# Designing an antibody Fv against 5-hydroxyisourate hydrolase

The target is 5-hydroxyisourate hydrolase: MNTRKLSTHVLETSTGKAAPNIKVTVYRLDEIQEWKAIRPGQTNADGRCLLLDHGEFPNGIYKLTFHVGAYFAAKNQTTLYPAIDIIAECNENQNYHIPLLLSPYGYTTYRGT

The starting Fv, with heavy and light chains each numbered sequentially: VH: QVQLVQSGAEVKKPGSSVKVSCKASGGSISSSRISWVRQAPGQGLEWMGWINAKFGVTNYAQKFQGRVIITADESSNTAYMELNSLKSEDTAVYYCAKRIRVYLNPNDPSSSKIEEIWGQGTMVTVSS VL: DIVLTQTPLSLPVSLGDQASISCRSSQSAVDIDGENLLHWYLQKPGQSPKLLIYKASNRASGVPDRFSGSGSGTDFTLKISRVEAEDLGVYFCSQDDFNPERTFGAGTKLELK

This is the structural model for those sequences.
């Protein structure tokens, strides 16, 4: 089986800390452009989440949905974002790490190494 | 009611290029992938690649990598396949195809089936 | 690349016969969600191919119930319970593997004796 991985890391830049307990849902786009939910996930105490490994991580277009609204609501904070979607094409035979740098009214994402 | 209409037959010289069009009606070119498949005379079907016009993503069969360019223009609702450096072996009918979900009962999501719409085909003849 | 091997390549029949066409995949056709991405097409002379069966066993819209598909993994079968004149033509199996991409079998010509 292929061992390449899909992972993320959420840092809350407004506090300088990792963002734990964020629900992350992974979807894969099918041949008729419908999103199929593949795996639920949640960031750990270090703000990290391994989303796909060990089984298959087939090529395709993926959507990572970060449920950040519930995260900020639990902290009694207002945010612009009920959720953040990151859509990525994962067709290379290598690991994909897609971090989220998060504030209540802004975010940045990129491909990490 | 989705239909795909392709451009007309073409005769080309070796070394030239061809660009075949595939215009959608009754649905958006971007609602699902457009695949390109060819068939040489008397031969089987050969997948060339697809485009996801919504996301601007293409995927090409390895055999055609570097020679084929698949594009889409949402404003004209048209996909294109360009094949470069033509050889006599490229003589074939070229098809575009699109899969869609069709609902037999609009009030019952479980009544859906998959349908695949094919263009009428475009004969490309490569000869000197 | 996944190679699809169809047998037989030519199948002479009388109208009213049962017909059976086999497709063997060089690798499993099962995707990450457990679906068999193996499909069947009919092409009549001078016409575009037409989808008959998708995901091994589901009839496409407008396809009569005398057509049925079965199998999983690497071995797949298309059956016609009672051949009619409109069923004559070339049958192709196809798979939608994500790496490699789509491939087709060589075809089975269903023709009158």
């Amino acid at each position: 089986m292929n061992t390449r991985k899909l992972s993320t890391h959420v840092l809350e830049t407004s506090t300088g800390k990792a963002a734990p307990n964020i629900k992350v849902t992974v979807y894969r786009l099918d041949e008729i452009q419908e999103w199929k939910a593949i795996r639920p996930g949640q960031t750990n105490a270090d703000g990290r989440c391994l989303l796909l490994d060990h089984g298959e991580f087939p090529n395709g277009i993926y959507k990572l949905t970060f449920h950040v609204g519930a995260y900020f609501a639990a902290k009694n904070q207002t945010t612009l974002y009920p959720a953040i979607d990151i859509i990525a094409e994962c067709n290379e035979n290598q690991n994909y790490h897609i971090p989220l740098l998060l504030s209540p009214y802004g975010y940045t994402t990129y491909r990490g190494t | 009611q989705v239909q795909l209409v392709q451009s007309g037959a073409e005769v080309k010289k070796p070394g030239s290029s061809v660009k075949v069009s595939c215009k959608a009606s009754g649905g958006s070119i971007s609602s699902s992938r457009i695949s390109w498949v060819r068939q040489a005379p008397g031969q089987g079907l050969e997948w060339m690649g697809w485009i996801n016009a919504k996301f601007g993503v293409t995927n090409y069969a390895q055999k055609f990598q570097g020679r084929v360019i698949i594009t889409a223009d949402e404003s004209s609702n048209t996909a294109y396949m360009e094949l470069n450096s033509l050889k006599s072996e490229d003589t074939a009918v070229y098809y575009c195809a699109k899969r869609i979900r069709v609902y037999l009962n609009p009030n019952d999501p479980s009544s859906s089936k998959i349908e695949e719409i094919w263009g009428q085909g475009t004969m490309v003849t490569v000869s000197s | 690349d996944i190679v699809l091997t169809q047998t037989p390549l030519s199948l002479p029949v009388s109208l009213g016969d049962q017909a059976s066409i086999s497709c063997r995949s060089s690798q499993s056709a099962v995707d990450i969600d457990g679906e068999n991405l193996l499909h069947w097409y009919l092409q009549k002379p001078g016409q575009s191919p037409k989808l008959l069966i998708y995901k091994a066993s589901n009839r496409a819209s407008g396809v009569p119930d005398r057509f049925s598909g079965s199998g999983s993994g690497t071995d797949f079968t298309l059956k016609i319970s009672r051949v009619e004149a409109e069923d004559l033509g070339v049958y192709f199996c196809s798979q939608d593997d994500f790496n490699p991409e789509r491939t087709f079998g060589a075809g089975t010509k269903l023709e009158l004796k």

All structures and binding outcomes here come from computed predictions of the interface, and none has been checked by experiment.

Step 1. Heavy Ser32Arg, Asn52His and Phe55Trp together give a much poorer predicted binder than the starting design. Originally, Ser32 in CDR-H1 rests against target Ile32, while in CDR-H2 Asn52 hydrogen-bonds to target Gln33 and Phe55 lies on target Leu29 and Ile87. The variant cannot be placed reliably on the target. Every replacement is larger, so crowding is plausible, but no single swap can be blamed.

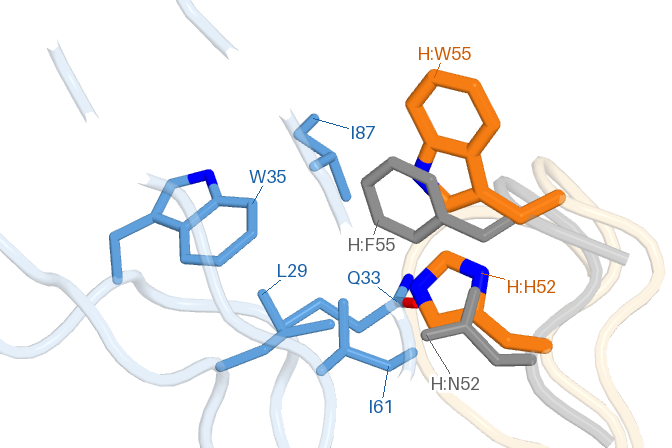
Heavy Phe55Trp and Asn52His, laid onto the earlier pose near target Leu29, Gln33 and Ile61, with old side chains gray, new ones orange and target residues blue. Dashes in these pictures mark polar contacts in a single prediction; the text goes by what most predictions agree on, which may be fewer bonds.

Step 2. Combining heavy Ser32His with light Asp31Glu and Asp33Tyr yields a poorer predicted binder. Heavy His32 keeps the serine's contact with target Ile32. In CDR-L1, Glu31 forms a salt bridge with target Lys36 where aspartate had no stable partner, and Tyr33 trades a glancing contact with that lysine for packing against target Ile38. Light Asp97 also pairs with target Arg28. These apparent gains leave the decline unexplained, and the starting design remains the current lead.

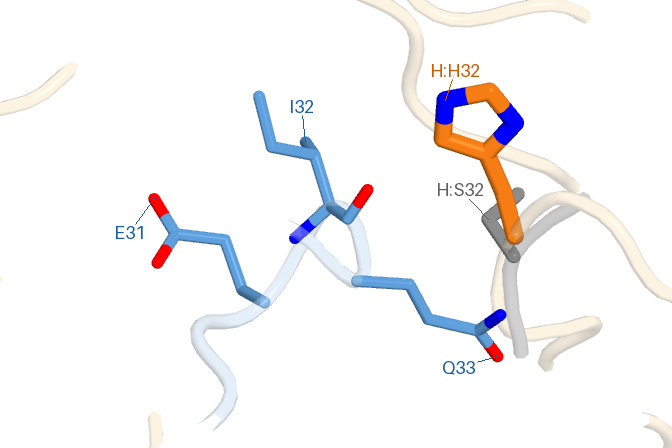
Heavy Ser32His beside target Glu31, Ile32 and Gln33.

Step 3. With heavy Arg33Ala and light Phe98Glu and Arg102Pro, the Fv is again a poorer predicted binder. Heavy Arg33 in CDR-H1 packed against target Glu31, which alanine only grazes here. In CDR-L3, Phe98 lay against target Arg28 and Pro58, whereas glutamate merely brushes target Asn59. Neither residue at light 102 holds a lasting contact. Losing the aromatic surface may be costly, and proline could distort the loop. The swaps are dropped.

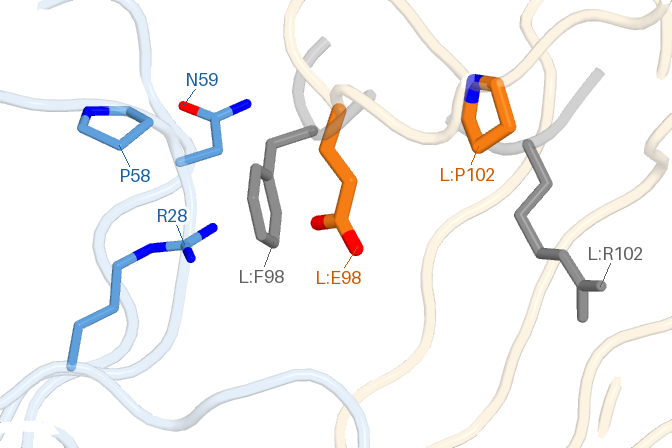
Light Phe98Glu and Arg102Pro with target Arg28, Pro58 and Asn59.

Step 4. Heavy Arg33Ala on its own makes a better predicted binder and becomes the current lead. Alanine still packs against target Glu31, and their backbones now share a hydrogen bond. The pose shifts: heavy Val57 meets target Asn59 and Gly60, and heavy Thr58 gains a backbone hydrogen bond to target Asn59. Heavy Phe55 leaves target Ile87, and light Ile32 leaves target Pro58. Arginine might seem the natural partner for glutamate, but it formed no salt bridge, and removing its bulk probably lets the main chains approach. This result points to the light swaps as the likely burden in step 3.

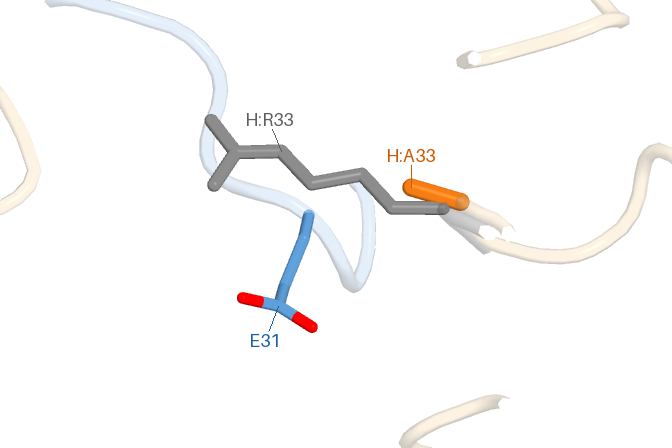
Heavy Arg33Ala at target Glu31, with the old binder laid onto the new pose.

Step 5. Heavy Asn52Leu turns the current lead into a much poorer predicted binder. Leucine is similar in size to asparagine but lacks its amide, so the hydrogen bond to target Gln33 gives way to simple packing. The pose moves, heavy Val57 slides from target Asn59 and Gly60 toward Glu89, and the heavy Thr58 backbone bond disappears. In this background, the amide seems to help hold CDR-H2 in position, and it stays.

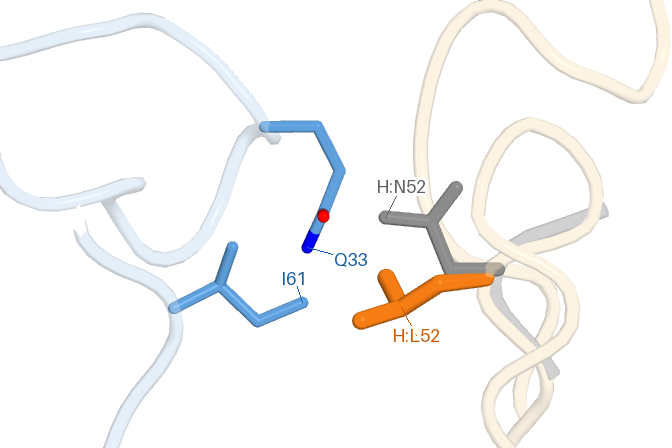
Heavy Asn52Leu near target Gln33 and Ile61, with the old binder laid onto the new pose.

Step 6. Heavy Gly56Tyr and Arg99Gln, with light Ile32Thr and Asn99Asp, produce a much poorer predicted binder. No dependable pose emerges. In the current lead, heavy Arg99 of CDR-H3 touches target Ile32 and forms a salt bridge with Glu31, while light Ile32 covers the target strand from Ala37 to Pro40. Heavy Gly56 and light Asn99 make little or no contact. Lost charge, reduced hydrophobic surface or strain from replacing a loop glycine could each contribute.

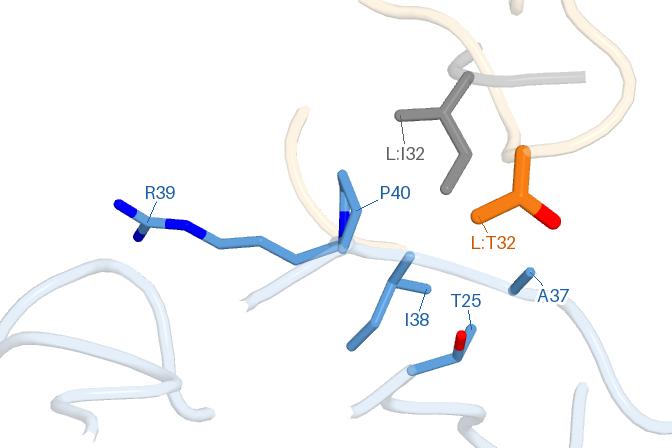
Light Ile32Thr beside target Ala37, Ile38, Arg39 and Pro40.

Step 7. A poorer predicted binder results from heavy Ser30Asp and Val57Ile plus light Phe98Asn and Arg102Lys. Heavy Asp30 retains the backbone hydrogen bond to target Gln33, but Ile57 touches target Ile61 and Glu89 where valine covered Asn59 through Ile61. Light Asn98 loses the phenylalanine's packing on target Lys36 and Ile38 and its backbone bond to Arg28. Light Lys102, though still positive, misses the salt bridge that arginine now makes with target Glu31. The shifted pose also gives up heavy Ala33's packing and the heavy Thr58 bond, so the cost may be widely shared. The current lead stands.

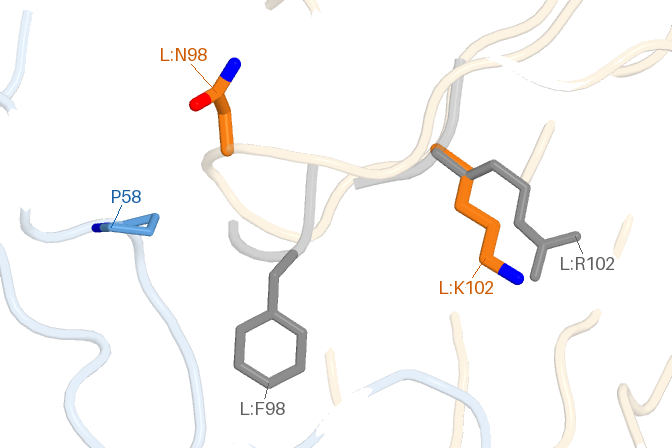
Light Phe98Asn and Arg102Lys with target Pro58, the old binder laid onto the new pose.

Step 8. Heavy Lys54Ile and Phe55Arg, joined by light Ile32Lys and Asp33His, leave a much poorer predicted binder. Its position on the target is uncertain. Heavy Lys54 and light Asp33 were marginal contacts, but heavy Phe55 sat on target Leu29 and Ile61, and light Ile32 on target Ala37 through Pro40. Putting charges on these largely nonpolar patches is the likeliest problem, particularly a lysine next to target Arg39.

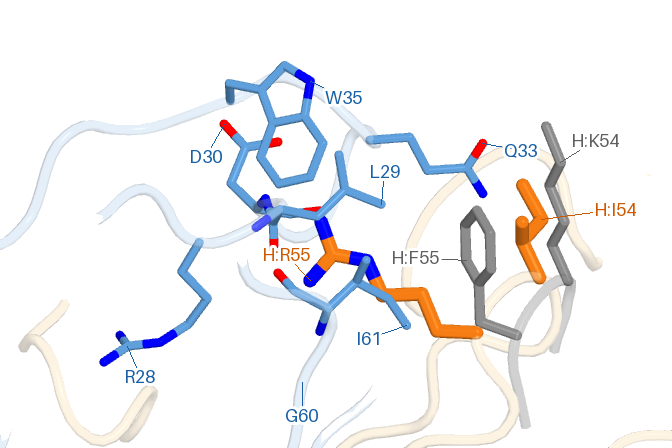
Heavy Phe55Arg and Lys54Ile, laid onto the earlier pose near target Leu29, Gln33, Trp35 and Ile61.

Step 9. Light Ile32Ser alone gives a poorer predicted binder. Serine hydrogen-bonds to the backbone of target Ala37, and light Asp33 gains a salt bridge with target Lys36, but the isoleucine's broad packing along the strand is gone. The new polar contacts apparently cannot repay that loss. This fits the threonine and lysine variants and suggests that the position favors a sizeable hydrophobic side chain. Isoleucine is kept.

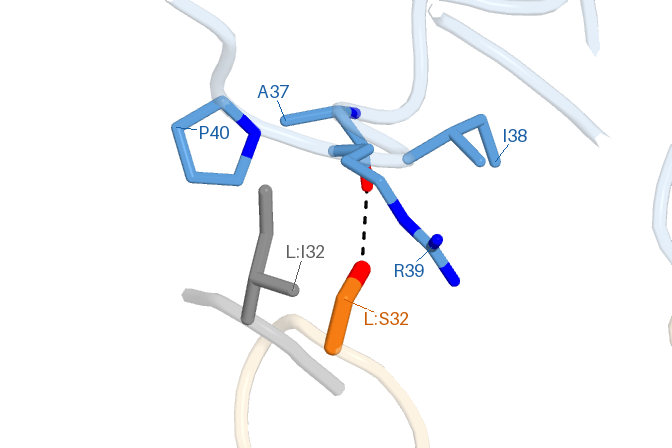
Light Ile32Ser against target Ala37 through Pro40.

Step 10. Heavy Asn52Leu with light Leu37Glu and Asn99Leu gives a better predicted binder, and all three enter the current lead. Light Leu37 in CDR-L1 only skimmed target Lys36, whereas glutamate forms a salt bridge with it. Light Leu99 in CDR-L3 packs against target Glu56 and Pro58, replacing the asparagine's faint contacts with Arg28 and Gly55. Heavy Leu52 again loses the bond to target Gln33, and heavy Val57 leaves target Gly60, but the heavy Thr58 bond survives. Since Leu52 was harmful alone, the light swaps probably compensate and steady the pose, though their separate shares are unknown.

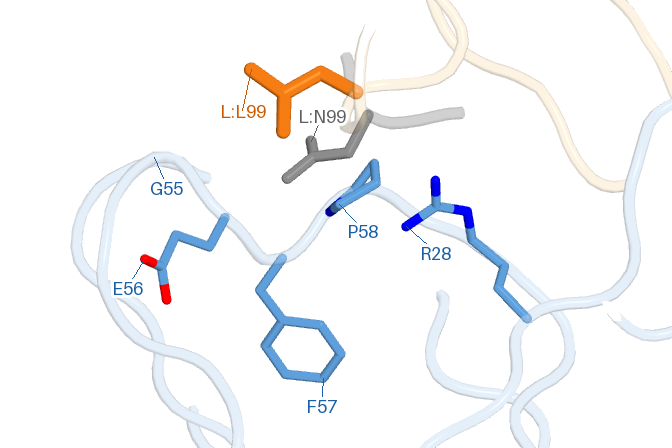
Light Asn99Leu near target Arg28, Gly55, Glu56 and Pro58.

Step 11. Heavy Ser30Thr, Ile34Val and Trp50Tyr, together with light Ile32Leu, make a better predicted binder and are carried forward. Heavy Thr30 preserves the backbone bond to target Gln33, and heavy 34 remains out of steady contact. Heavy Tyr50 in CDR-H2 touches target Glu31, where tryptophan also reached Asp30. Light Leu32 covers the same strand as isoleucine, and heavy Val57 regains target Gly60. Heavy Arg99 loses its salt bridge with target Glu31, but heavy Glu116 also ceases to crowd that like charge. A finer fit and less repulsion may explain the gain, which cannot be assigned to one swap.

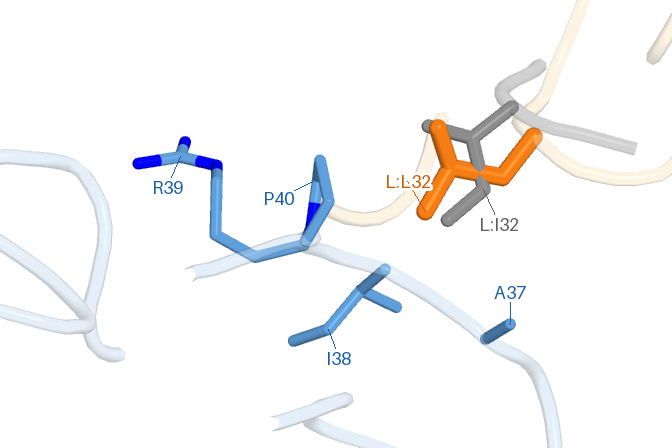
Light Ile32Leu alongside target Ala37, Ile38, Arg39 and Pro40.

Step 12. The set of heavy Tyr50Ser, Phe55Leu, Arg99Asn and Ile114Leu is a much poorer predicted binder. Ser50 no longer reaches target Glu31, and Leu55 keeps target Gln33 and Ile61 but loses Leu29. In CDR-H3, Asn99 exchanges packing on target Ile32 for a hydrogen bond to Glu31, and Leu114 loses a faint touch on the same isoleucine. Heavy Ser35 also bonds to target Glu31, while heavy Thr30 releases target Gln33. As in step 9, added hydrogen bonds seem unable to replace lost packing, and the current lead is unchanged.

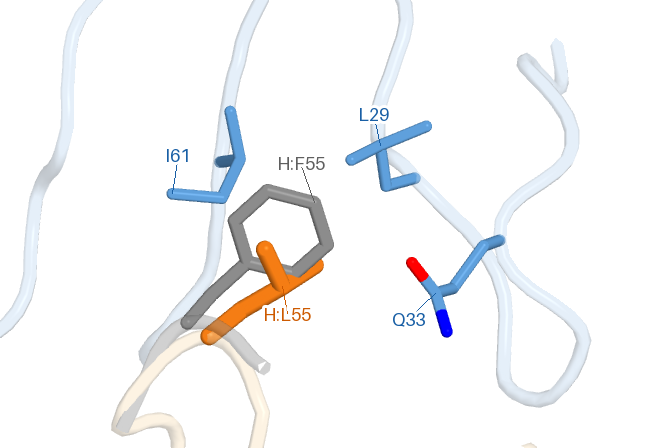
Heavy Phe55Leu with target Leu29, Gln33 and Ile61.

Step 13. Light Phe98Leu leaves the Fv an about equally good predicted binder. Phenylalanine rests on target Ile38, and leucine reaches both Ile38 and Lys36. The ring thus appears dispensable if a nonpolar side chain takes its place, consistent with the poorer variants carrying glutamate or asparagine here. With no clear gain, phenylalanine stays.

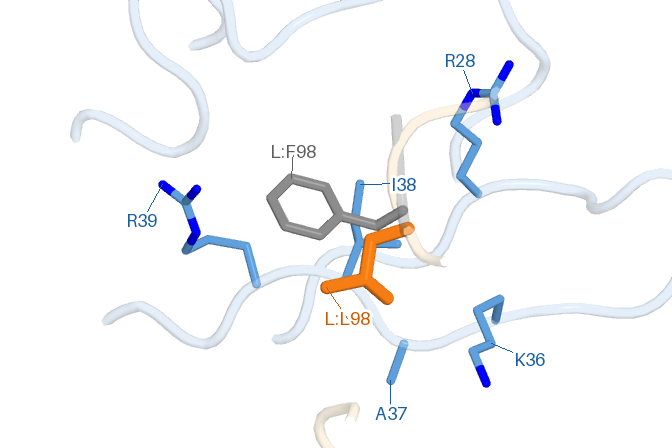
Light Phe98Leu near target Arg28, Lys36 and Ile38.

Step 14. Heavy Asn59Arg makes a much poorer predicted binder. This CDR-H2 asparagine packs against the target's own Asn59 and hydrogen-bonds to its backbone, while arginine finds no stable partner. The pose shifts and heavy Val57 loses target Asn59 and Gly60, despite new contacts from heavy Ser35 to target Glu31 and from heavy Leu52 and Lys54 to target Gln33. A short amide probably fits this close approach in a way that a long charged chain cannot.

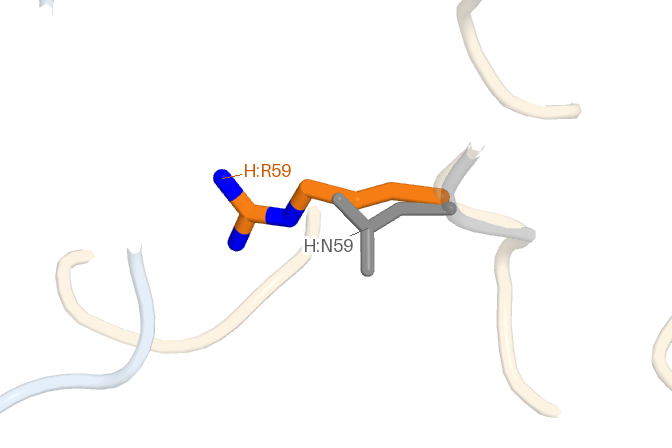
Heavy Asn59Arg, with the old binder laid onto the new pose.

The best design is the lead from step 11, a much better predicted binder than the start, with a confidently modelled interface. It carries heavy Ser30Thr, Arg33Ala, Ile34Val, Trp50Tyr and Asn52Leu, and light Ile32Leu, Leu37Glu and Asn99Leu.

Its sequence is: VH: QVQLVQSGAEVKKPGSSVKVSCKASGGSITSSAVSWVRQAPGQGLEWMGYILAKFGVTNYAQKFQGRVIITADESSNTAYMELNSLKSEDTAVYYCAKRIRVYLNPNDPSSSKIEEIWGQGTMVTVSS VL: DIVLTQTPLSLPVSLGDQASISCRSSQSAVDLDGENELHWYLQKPGQSPKLLIYKASNRASGVPDRFSGSGSGTDFTLKISRVEAEDLGVYFCSQDDFLPERTFGAGTKLELK

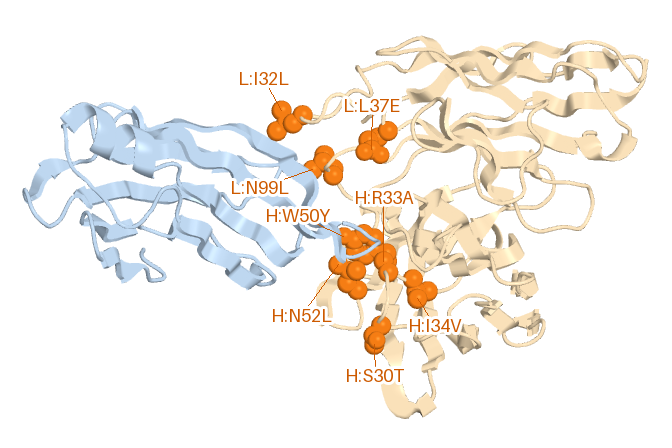
The final complex, with the target pale blue, the binder pale orange and side chains that differ from the start as orange spheres.

Against this target, the predictions favor a close main-chain fit around target Glu31 to Gln33, with a small residue at heavy 33 and backbone bonds from heavy 30 and 31. Heavy Val57, Thr58 and Asn59 hold the target's Asn59 loop. Hydrophobic side chains are favored at heavy 55 over target Leu29 and Ile61, at light 32 along target Ala37 to Pro40, and at light 98 on target Ile38. Light Leu99 on target Pro58 and heavy Tyr50 on target Glu31 add packing, although neither was tested alone. Charges in the best model have direct partners: light Asp31 and Glu37 with target Lys36, light Arg102 with target Glu31, and heavy Arg101 with target Glu34.

The predictions disfavor arginine at heavy 33 or 59, trading hydrophobic coverage for polar contacts, and removing the heavy Asn52 amide without compensating swaps elsewhere.